The target is a phospholipid methyltransferase from Burkholderia. Its binding site is a largely hydrophobic surface where an N-terminal helix meets loops rich in aromatic residues and proline, with β-strand residues at one edge. All structures here are predicted, and each outcome is computed from the modelled interface rather than measured.

Target sequence: MRIPEWMLFLRTWLRNPRRVGALAPSGPALAALITADIASDGAAVIELGAGTGVFTRALLARGVTSDRLVLVEADPAFASTLRHQFPALRIMQMDAAQLGMTGDFFGGARADAIVSGLPLVAMPLEQAVAIVHCAFARHLAAHGAFYQFTYVPRCPIPARYLEAMRIRAVRVGIAWMNFPPAVVYRFERRIDTIRHPWPGARPQRDSVAEATTLRGLDITRFSHAPSLDSSGAGPSTDGHPSS

Starting binder, a helical miniprotein of 77 residues: ESEELIEQKKQSIRRLLKFSKEQGYSRESAKKVVREYMIFLMGDDDDDDDDSEDAKSFIENLEKSGEFEDIVDEFFN

Co-folded model of the target and the binder:
């Protein structure tokens, strides 16, 4: 079976660094869309895969203060450039898959939002799931949201994993003025978390079934404190920063 | 759909056609690829196909009014 022509077209654009100028003229449109929901009045924000700082600048421009913004960037060159560009920001040079190993970043408070420039669609599924799981389990406040963009209009996390983590994905919109157009998703906790109002009825069985379902999907392995062994794939797996 | 959103979609079409010309696509291949990509982008990855129908309607209306061909002419004349 042949790959659809539009996928080859998109892949050609993504692999051509001389065409990154399309991102430069329209990078503000994606940055505006992915940060639009973030409150300027004291929001605590983690940015994953900050790259060249396009979303970082948008967050600061919206009024997120330097002491309330943490950047996570695994690439030493990007991290060094970010430290030069944003000397007041905290920059954690680490693999986002290791978020489960960290303590909180905000003095005992959790983040109100995570903005992700990571190529979750292109990652091994286990790694993408671990990043989202750890984000919600360890870093996001109860009402916090995880914002992700992609060039493919598909949620990067399969529905079965989202359900196991009690998360739903909402399509925020398309940054049409970005080139190529970029789709933004918001991950958030489901409002109707399953509960048992009568403890004597079936609370133990549902809790066990829920835990078994989660373990059956093998997502707990991704959030363990792994060795600092690199993923081995390195920066060449995604080819493009978020900007 | 607001007029601003419609113009943003048209501008995205222009950028995609310009890129396809730079990559050596023929007029007809570029039209096909850009049409298919726009429909795909506007479609939802849910099991509901309603968004796919809306996307086809946007492109079909643009084609029926002659505007799609006018935009193609900007790059492939």
């Amino acid at each position: 079976m042949r790959i659809p022509e539009w996928m080859l077209f998109l892949r050609t654009w993504l692999r051509n660094p001389r065409r990154v100028g399309a991102l430069a003229p329209s990078g503000p449109a994606l940055a505006a869309l992915i940060t639009a929901d973030i409150a300027s009045d004291g929001a605590a924000v983690i940015e994953l895969g900050a790259g060249t700082g396009v979303f970082t600048r948008a967050l600061l421009a919206r009024g997120v203060t330097s002491d309330r913004l943490v950047l996570v960037e695994a690439d030493p060159a990007f991290a060094s450039t970010l430290r030069h560009q944003f000397p007041a920001l905290r920059i954690m040079q680490m693999d986002a898959a290791q978020l489960g190993m960290t303590g909180d970043f905000f003095g005992g408070a959790r983040a109100d939002a995570i903005v992700s420039g990571l190529p979750l669609v292109a990652m091994p599924l286990e790694q993408a799931v671990a990043i989202v799981h750890c984000a919600f389990a360890r870093h996001l406040a109860a009402h916090g949201a995880f914002y992700q963009f992609t060039y493919v209009p598909r949620c990067p996390i399969p529905a079965r994993y989202l359900e196991a983590m009690r998360i739903r994905a909402v399509r925020v919109g398309i940054a049409w003025m970005n080139f190529p157009p970029a789709v933004v998703y918001r991950f958030e906790r489901r409002i109707d978390t399953i509960r048992h109002p009568w403890p004597g009825a079936r609370p133990q069985r549902d809790s066990v079934a829920e835990a078994t379902t989660l373990r059956g999907l093998d997502i707990t392995r991704f959030s363990h404190a792994p060795s600092l062994d690199s993923s081995g794939a390195g920066p060449s797996t995604d080819g493009h920063p978020s900007s | 759909e607001s007029e601003e959103l419609i113009e943003q979609k048209k501008q995205s079409i222009r950028r995609l056609l310009k890129f396809s010309k730079e990559q050596g696509y023929s007029r007809e291949s570029a039209k096909k690829v850009v049409r298919e990509y726009m429909i795909f982008l506007m479609g939802d990855d849910d099991d509901d196909d309603d968004d796919s129908e809306d996307a086809k309607s946007f492109i079909e209306n643009l084609e029926k009014s002659g505007e799609f061909e006018d935009i193609v002419d900007e790059f492939f004349n």

On the binder's first helix, Q8, K9, Q11 and R15 lie along the target loop carrying W176, M177 and F179, while L16 and F19 reach target F9. On its second helix, Y37 and F40 meet target W6, and L41 rests against target W176 and P181. Each trial modifies the template, the best design so far.

Trial 1 makes the swaps S20E, Q23D and L41T. Binder S20 grazes target F9, binder Q23 touches target T12, and binder L41 contacts target W176, P181 and, through its backbone, R171. The set is predicted to weaken binding greatly, and no reliable pose emerges. A smaller, more polar residue at 41 or new acids beside a hydrophobic helix could be responsible.

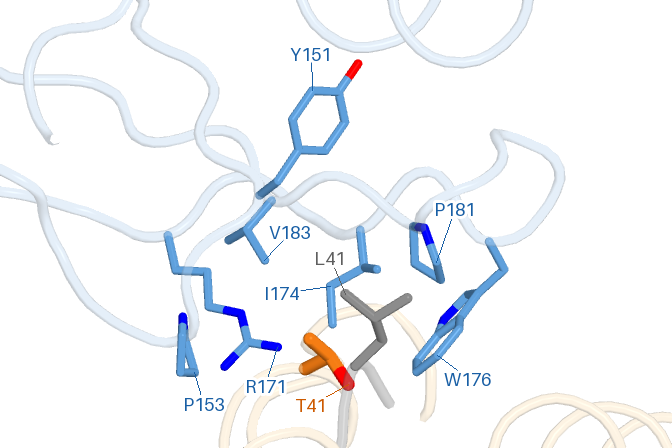
L41T beside target R171, W176 and P181, with the old side chain gray, the new one orange and target residues blue. These views use one predicted model apiece and draw its polar contacts as dashes; the text goes by what most predictions agree on, which may be fewer bonds.

Trial 2 pairs F40A with D44G. Binder F40 lies against target W6, V152 and P153, and binder D44 only skims target R171. The pair is predicted to strengthen binding greatly and enters the template. A40 keeps target W6, G44 grazes target P153 and R171, and binder D45 gains a hydrogen bond to target Y185. Less bulk and a more flexible backbone may let the binder's loop settle, though neither swap is tested alone.

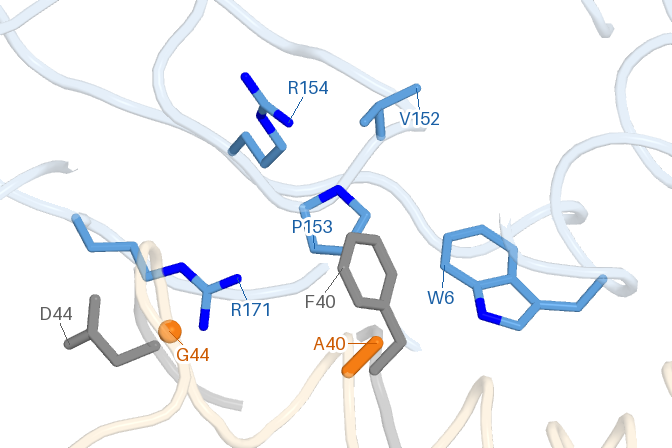
F40A and D44G near target W6, P153 and R171.

Trial 3 introduces Q8V, L16P and D46M. Binder Q8 touches target W176 and M177, binder L16 touches target F179, and binder D46 has no stable partner. The swaps are predicted to impair binding severely. P16 meets target F9 and W13, and M46 reaches target R171, but binder Q11 and R15 lose their hold on target M177. Proline, lacking an amide hydrogen, probably distorts the first helix.

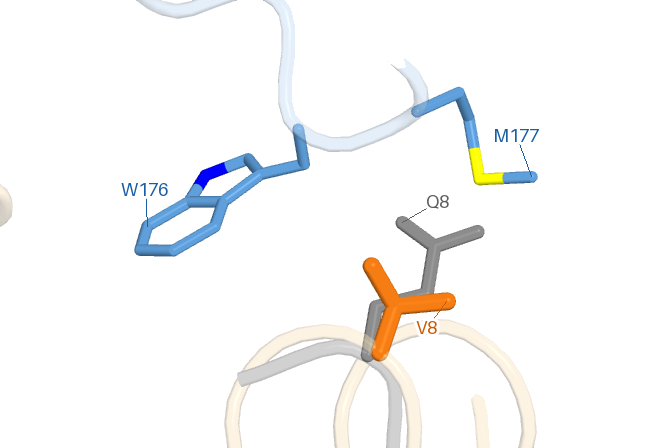
Q8V near target W176 and M177, with the old binder laid onto the new pose.

Trial 4 combines Y25H, A40W and L41S, whose original residues touch target F9, target W6, and the target pocket of P153, W176 and P181, respectively. This is predicted to weaken binding sharply. W40 extends to target V152, P153 and R154, while S41 loses target P181. The added ring apparently cannot make up for an underfilled pocket, or is itself too bulky.

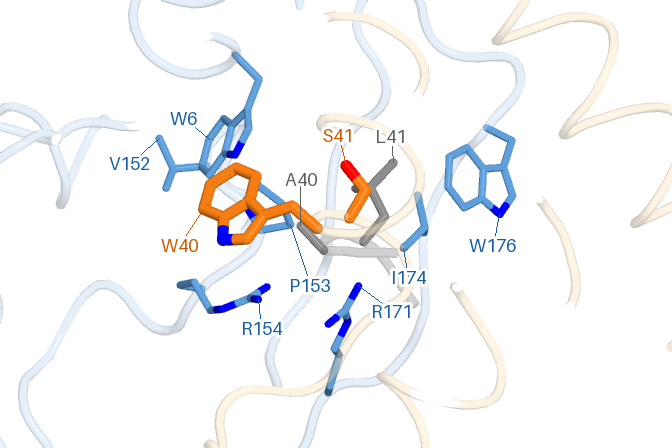
L41S and A40W among target W6, P153, R154 and W176.

In trial 5 the swaps are R15M and K32D. Binder R15 leans on target F179 and hydrogen-bonds to the backbone of target M177, whereas binder K32 makes no lasting contact. Predicted binding is essentially unchanged, and the template stays. M15 retains target F179 without the hydrogen bond, suggesting that this bond is dispensable.

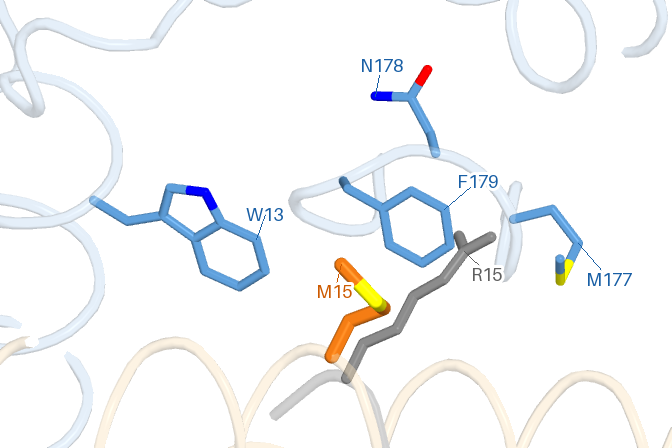
R15M beside target M177 and F179.

Trial 6 tests Q8M and S12V. Binder Q8 rests on target W176 and M177, and binder S12 just brushes target W176 and P181. Together they are predicted to impair binding greatly. M8 keeps the same partners and V12 presses against target W176, F179 and P181, but binder Q11 and R15 let go of target M177. A β-branched side chain at 12 may wedge the helix out of position.

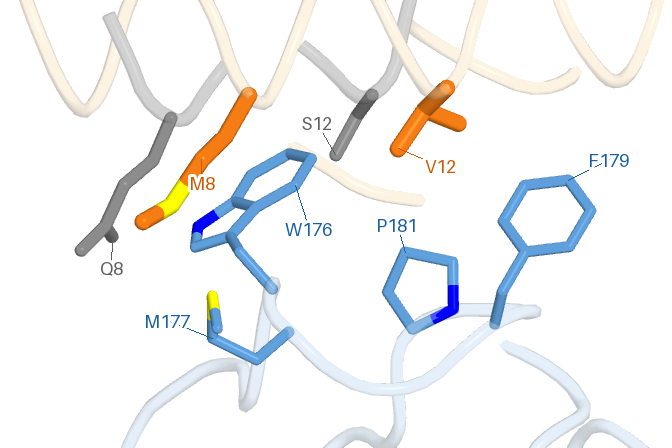
S12V and Q8M with target W176, M177, F179 and P181.

Trial 7 brings K9A, L16G and D54E. Binder K9 contacts target W176, binder L16 contacts target F179, and binder D54 lies outside the interface. The combination is predicted to weaken binding substantially. A9 still reaches target W176, but G16 hardly meets target F9 and W13. Glycine likely costs both hydrophobic contact and helix stability.

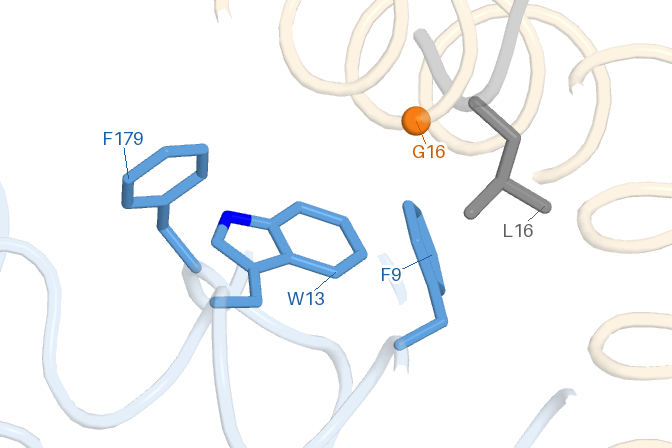
L16G near target F9, W13 and F179.

Trial 8 applies S12V, R15K and Y37W. Binder S12 and R15 face the target loop around W176 and F179, and binder Y37 sits on target W6 and L10. These swaps are predicted to impair binding heavily. W37 adds target F9, W13 and P180, V12 bears on target W176 and P181, and K15 lacks the bond to target M177. Crowding at 12 or 37 is a plausible cause, since losing that bond was tolerated in trial 5.

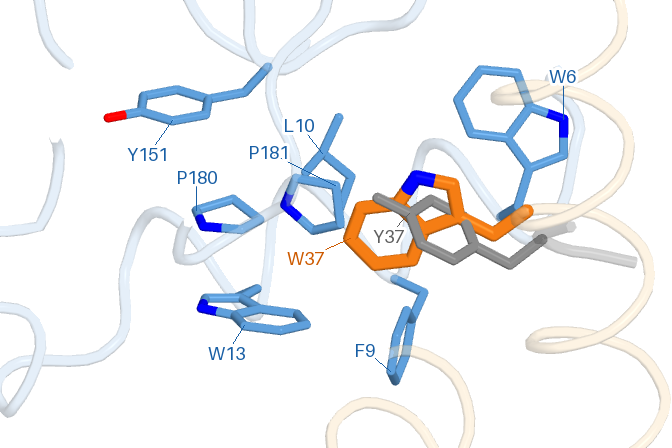
Y37W among target W6, F9, L10 and W13.

Trial 9 makes S12A and S20L, replacing one serine that skims target W176 and P181 and another that touches target F9. The pair is predicted to leave binding about the same and is not kept. Both positions retain their partners, although binder Y25 loses target F9. Alanine seems small enough for position 12.

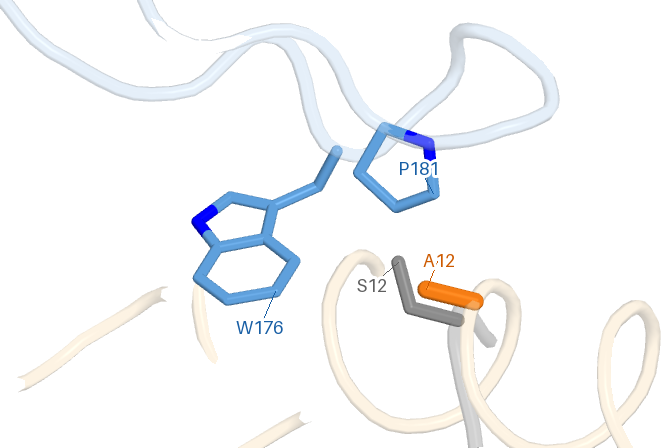
S12A beside target W176 and P181.

Trial 10 joins Y37R and L41I, where the tyrosine covers target W6 and L10 and the leucine fills the pocket by target P181. The swaps are predicted to weaken binding greatly. R37 trades target L10 for hydrogen bonds to the target backbone at Y151 and P181, and I41 adds target I174 and V183. Burying a charge, or placing a β-branched residue in the helix, may outweigh these gains.

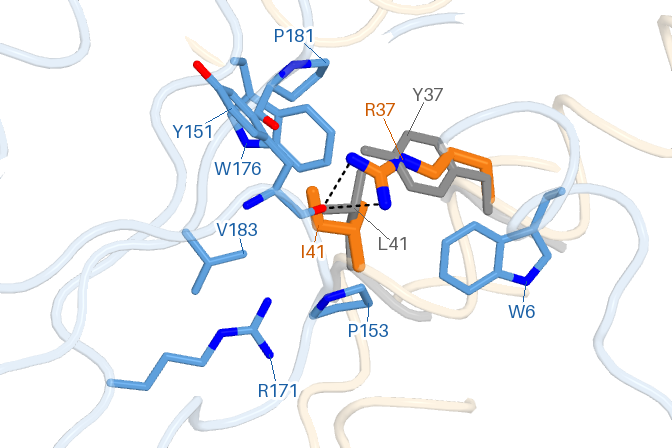
L41I and Y37R with target W6, Y151, W176 and P181.

Trial 11 tests Y37M and G44W. Binder Y37 contacts target W6 and L10, and binder G44 lightly touches target P153 and R171. The pair is predicted to impair binding severely. M37 adds target F9 and W13, and W44 lies on target P153 and Y185, while binder D45 loses its bond to the latter. The indole may displace the binder's loop, though losing the ring at 37 could also matter.

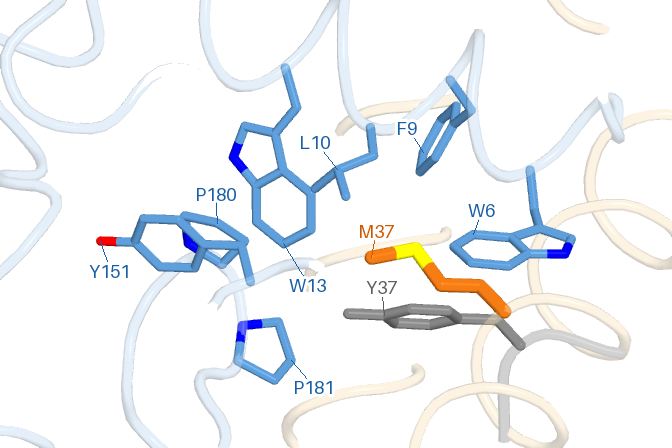
Y37M among target W6, F9, L10 and W13.

Trial 12 combines S12A, L16M and D45E. Binder S12 grazes target W176 and P181, binder L16 touches target F179, and binder D45 bonds to target Y185. The set is predicted to improve binding and is carried forward. M16 now reaches target F9, W13 and P181, E45 shifts to target R154, and binder Y37 gains target W13. Flexible methionine may suit this aromatic surface, but its contribution is not isolated.

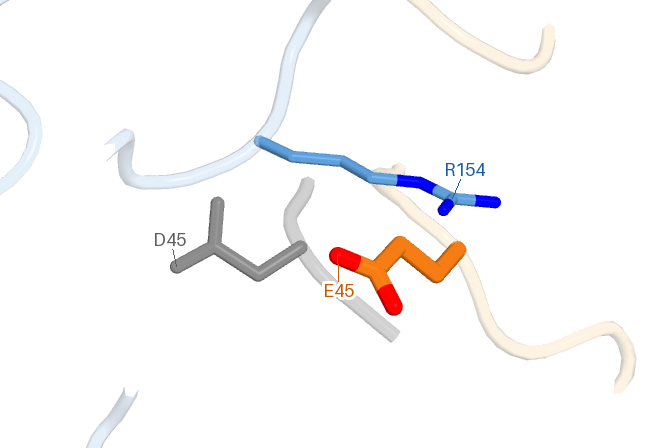
D45E beside target R154, with the old binder laid onto the new pose.

Trial 13 introduces S20L, G43A and E45D. Binder S20 touches target F9, binder G43 has no stable partner, and binder E45 rests on target R154. These swaps are predicted to strengthen binding and join the template. L20 spans target F9 and T12, and binder Y25 hydrogen-bonds to that threonine. D45 bonds to target Y185 and the backbone of target C155. The gain may reflect these contacts together with alanine steadying the end of the second helix.

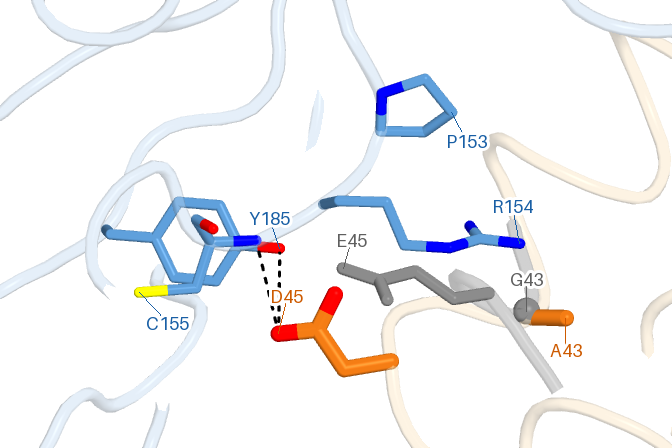
E45D and G43A near target R154, C155 and Y185, with the old binder laid onto the new pose.

Trial 14 makes Q8E and M16L, at residues touching target M177 and F9, respectively. The pair is predicted to weaken binding. Both contacts persist, but binder F19, L20 and Q23 lose target T12. The first helix may shift slightly, and either the new charge or the branched leucine could move it.

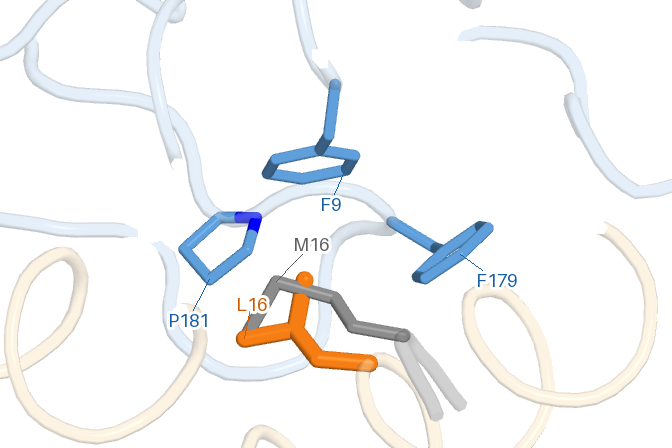
M16L near target F9, F179 and P181.

In trial 15 the swaps are K31Q, D45E and S57R. Of these binder residues only D45 engages the target, at R154, C155 and Y185. Predicted binding hardly changes, so the template is retained. E45 reproduces the aspartate's contacts, which suggests that either acid serves here.

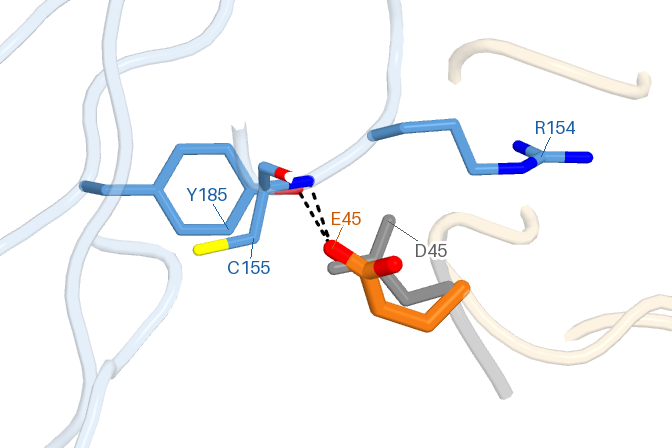
D45E with target R154, C155 and Y185, the old binder laid onto the new pose.

Trial 16 pairs A40F with L41F. The alanine touches target W6, and the leucine sits among target P153, W176 and P181. This is predicted to impair binding greatly. F40 adds target V152, P153 and R154, and F41 adds target Y151, I174, A182 and V183, yet binder L20 and Y25 lose target T12. The rings may lever the binder away from that end of the site.

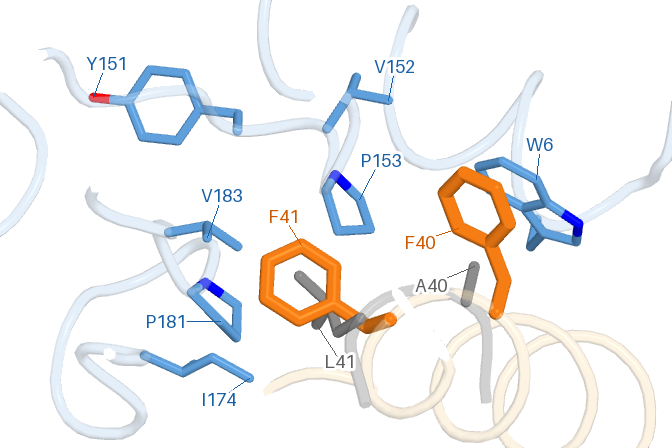
L41F and A40F among target W6, Y151, P153 and P181.

Trial 17 tests K31Q and V72T, on the binder's second and fourth helices, where neither residue holds a target contact. The swaps are predicted to leave binding much as it was and are not adopted. The new side chains also stay clear of the target, which probably explains the result.

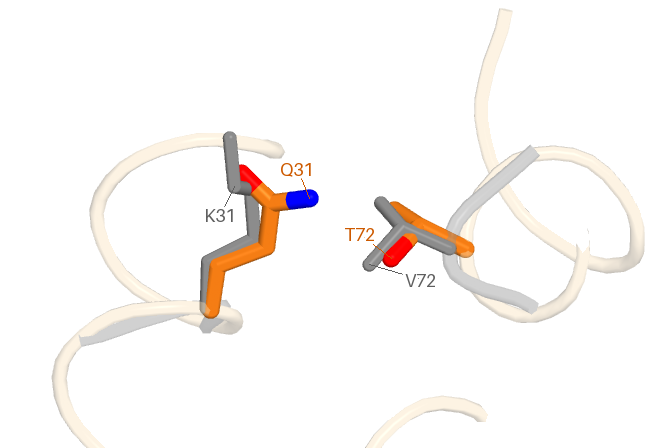
K31Q and V72T, with no target residue close enough to draw.

Trial 18 applies R15K, L20I and L41D. Binder R15 engages target M177 and F179, binder L20 covers target F9 and T12, and binder L41 occupies its pocket. The set is predicted to weaken binding drastically, leaving no dependable pose. A carboxylate in the hydrophobic pocket is the likeliest cause, although the other swaps may contribute.

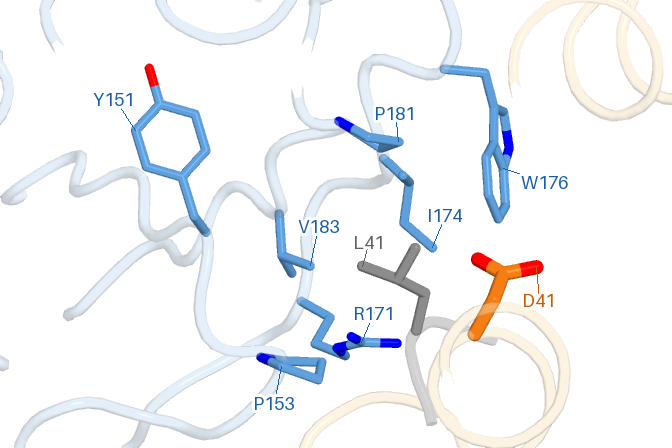
L41D near target P153, W176 and P181, with the variant laid onto the earlier design's pose.

The best design is that of trial 13, which carries S12A, L16M, S20L, F40A, G43A and D44G and is predicted to bind far more strongly than the start.

Final sequence: ESEELIEQKKQAIRRMLKFLKEQGYSRESAKKVVREYMIALMAGDDDDDDDSEDAKSFIENLEKSGEFEDIVDEFFN

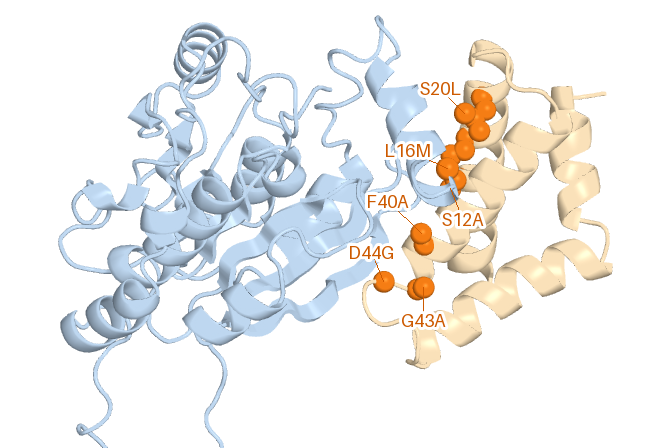
The final complex, with the target pale blue, the binder pale orange and side chains that differ from the start as orange spheres.

The predictions favor a binder with hydrophobic side chains of closely fitted size. Binder L41 sits among target P153, W176 and P181, and binder Y37 covers target W6, F9 and L10. Every replacement of either comes with much weaker predicted binding, although always alongside other swaps. Binder M16, F19 and L20 surround target F9, while binder Q8, K9, Q11 and R15 line the target loop from W176 to F179. Small residues are favored at binder positions 12, 40, 43 and 44, with an acid at 45 facing target R154, C155 and Y185.

The predictions argue against proline or glycine at 16, valine at 12, large rings at 40, 41 or 44, and charge at 37 or 41. Added contacts alone are a poor guide, since bulkier residues often gain them locally while the binder loses its hold elsewhere.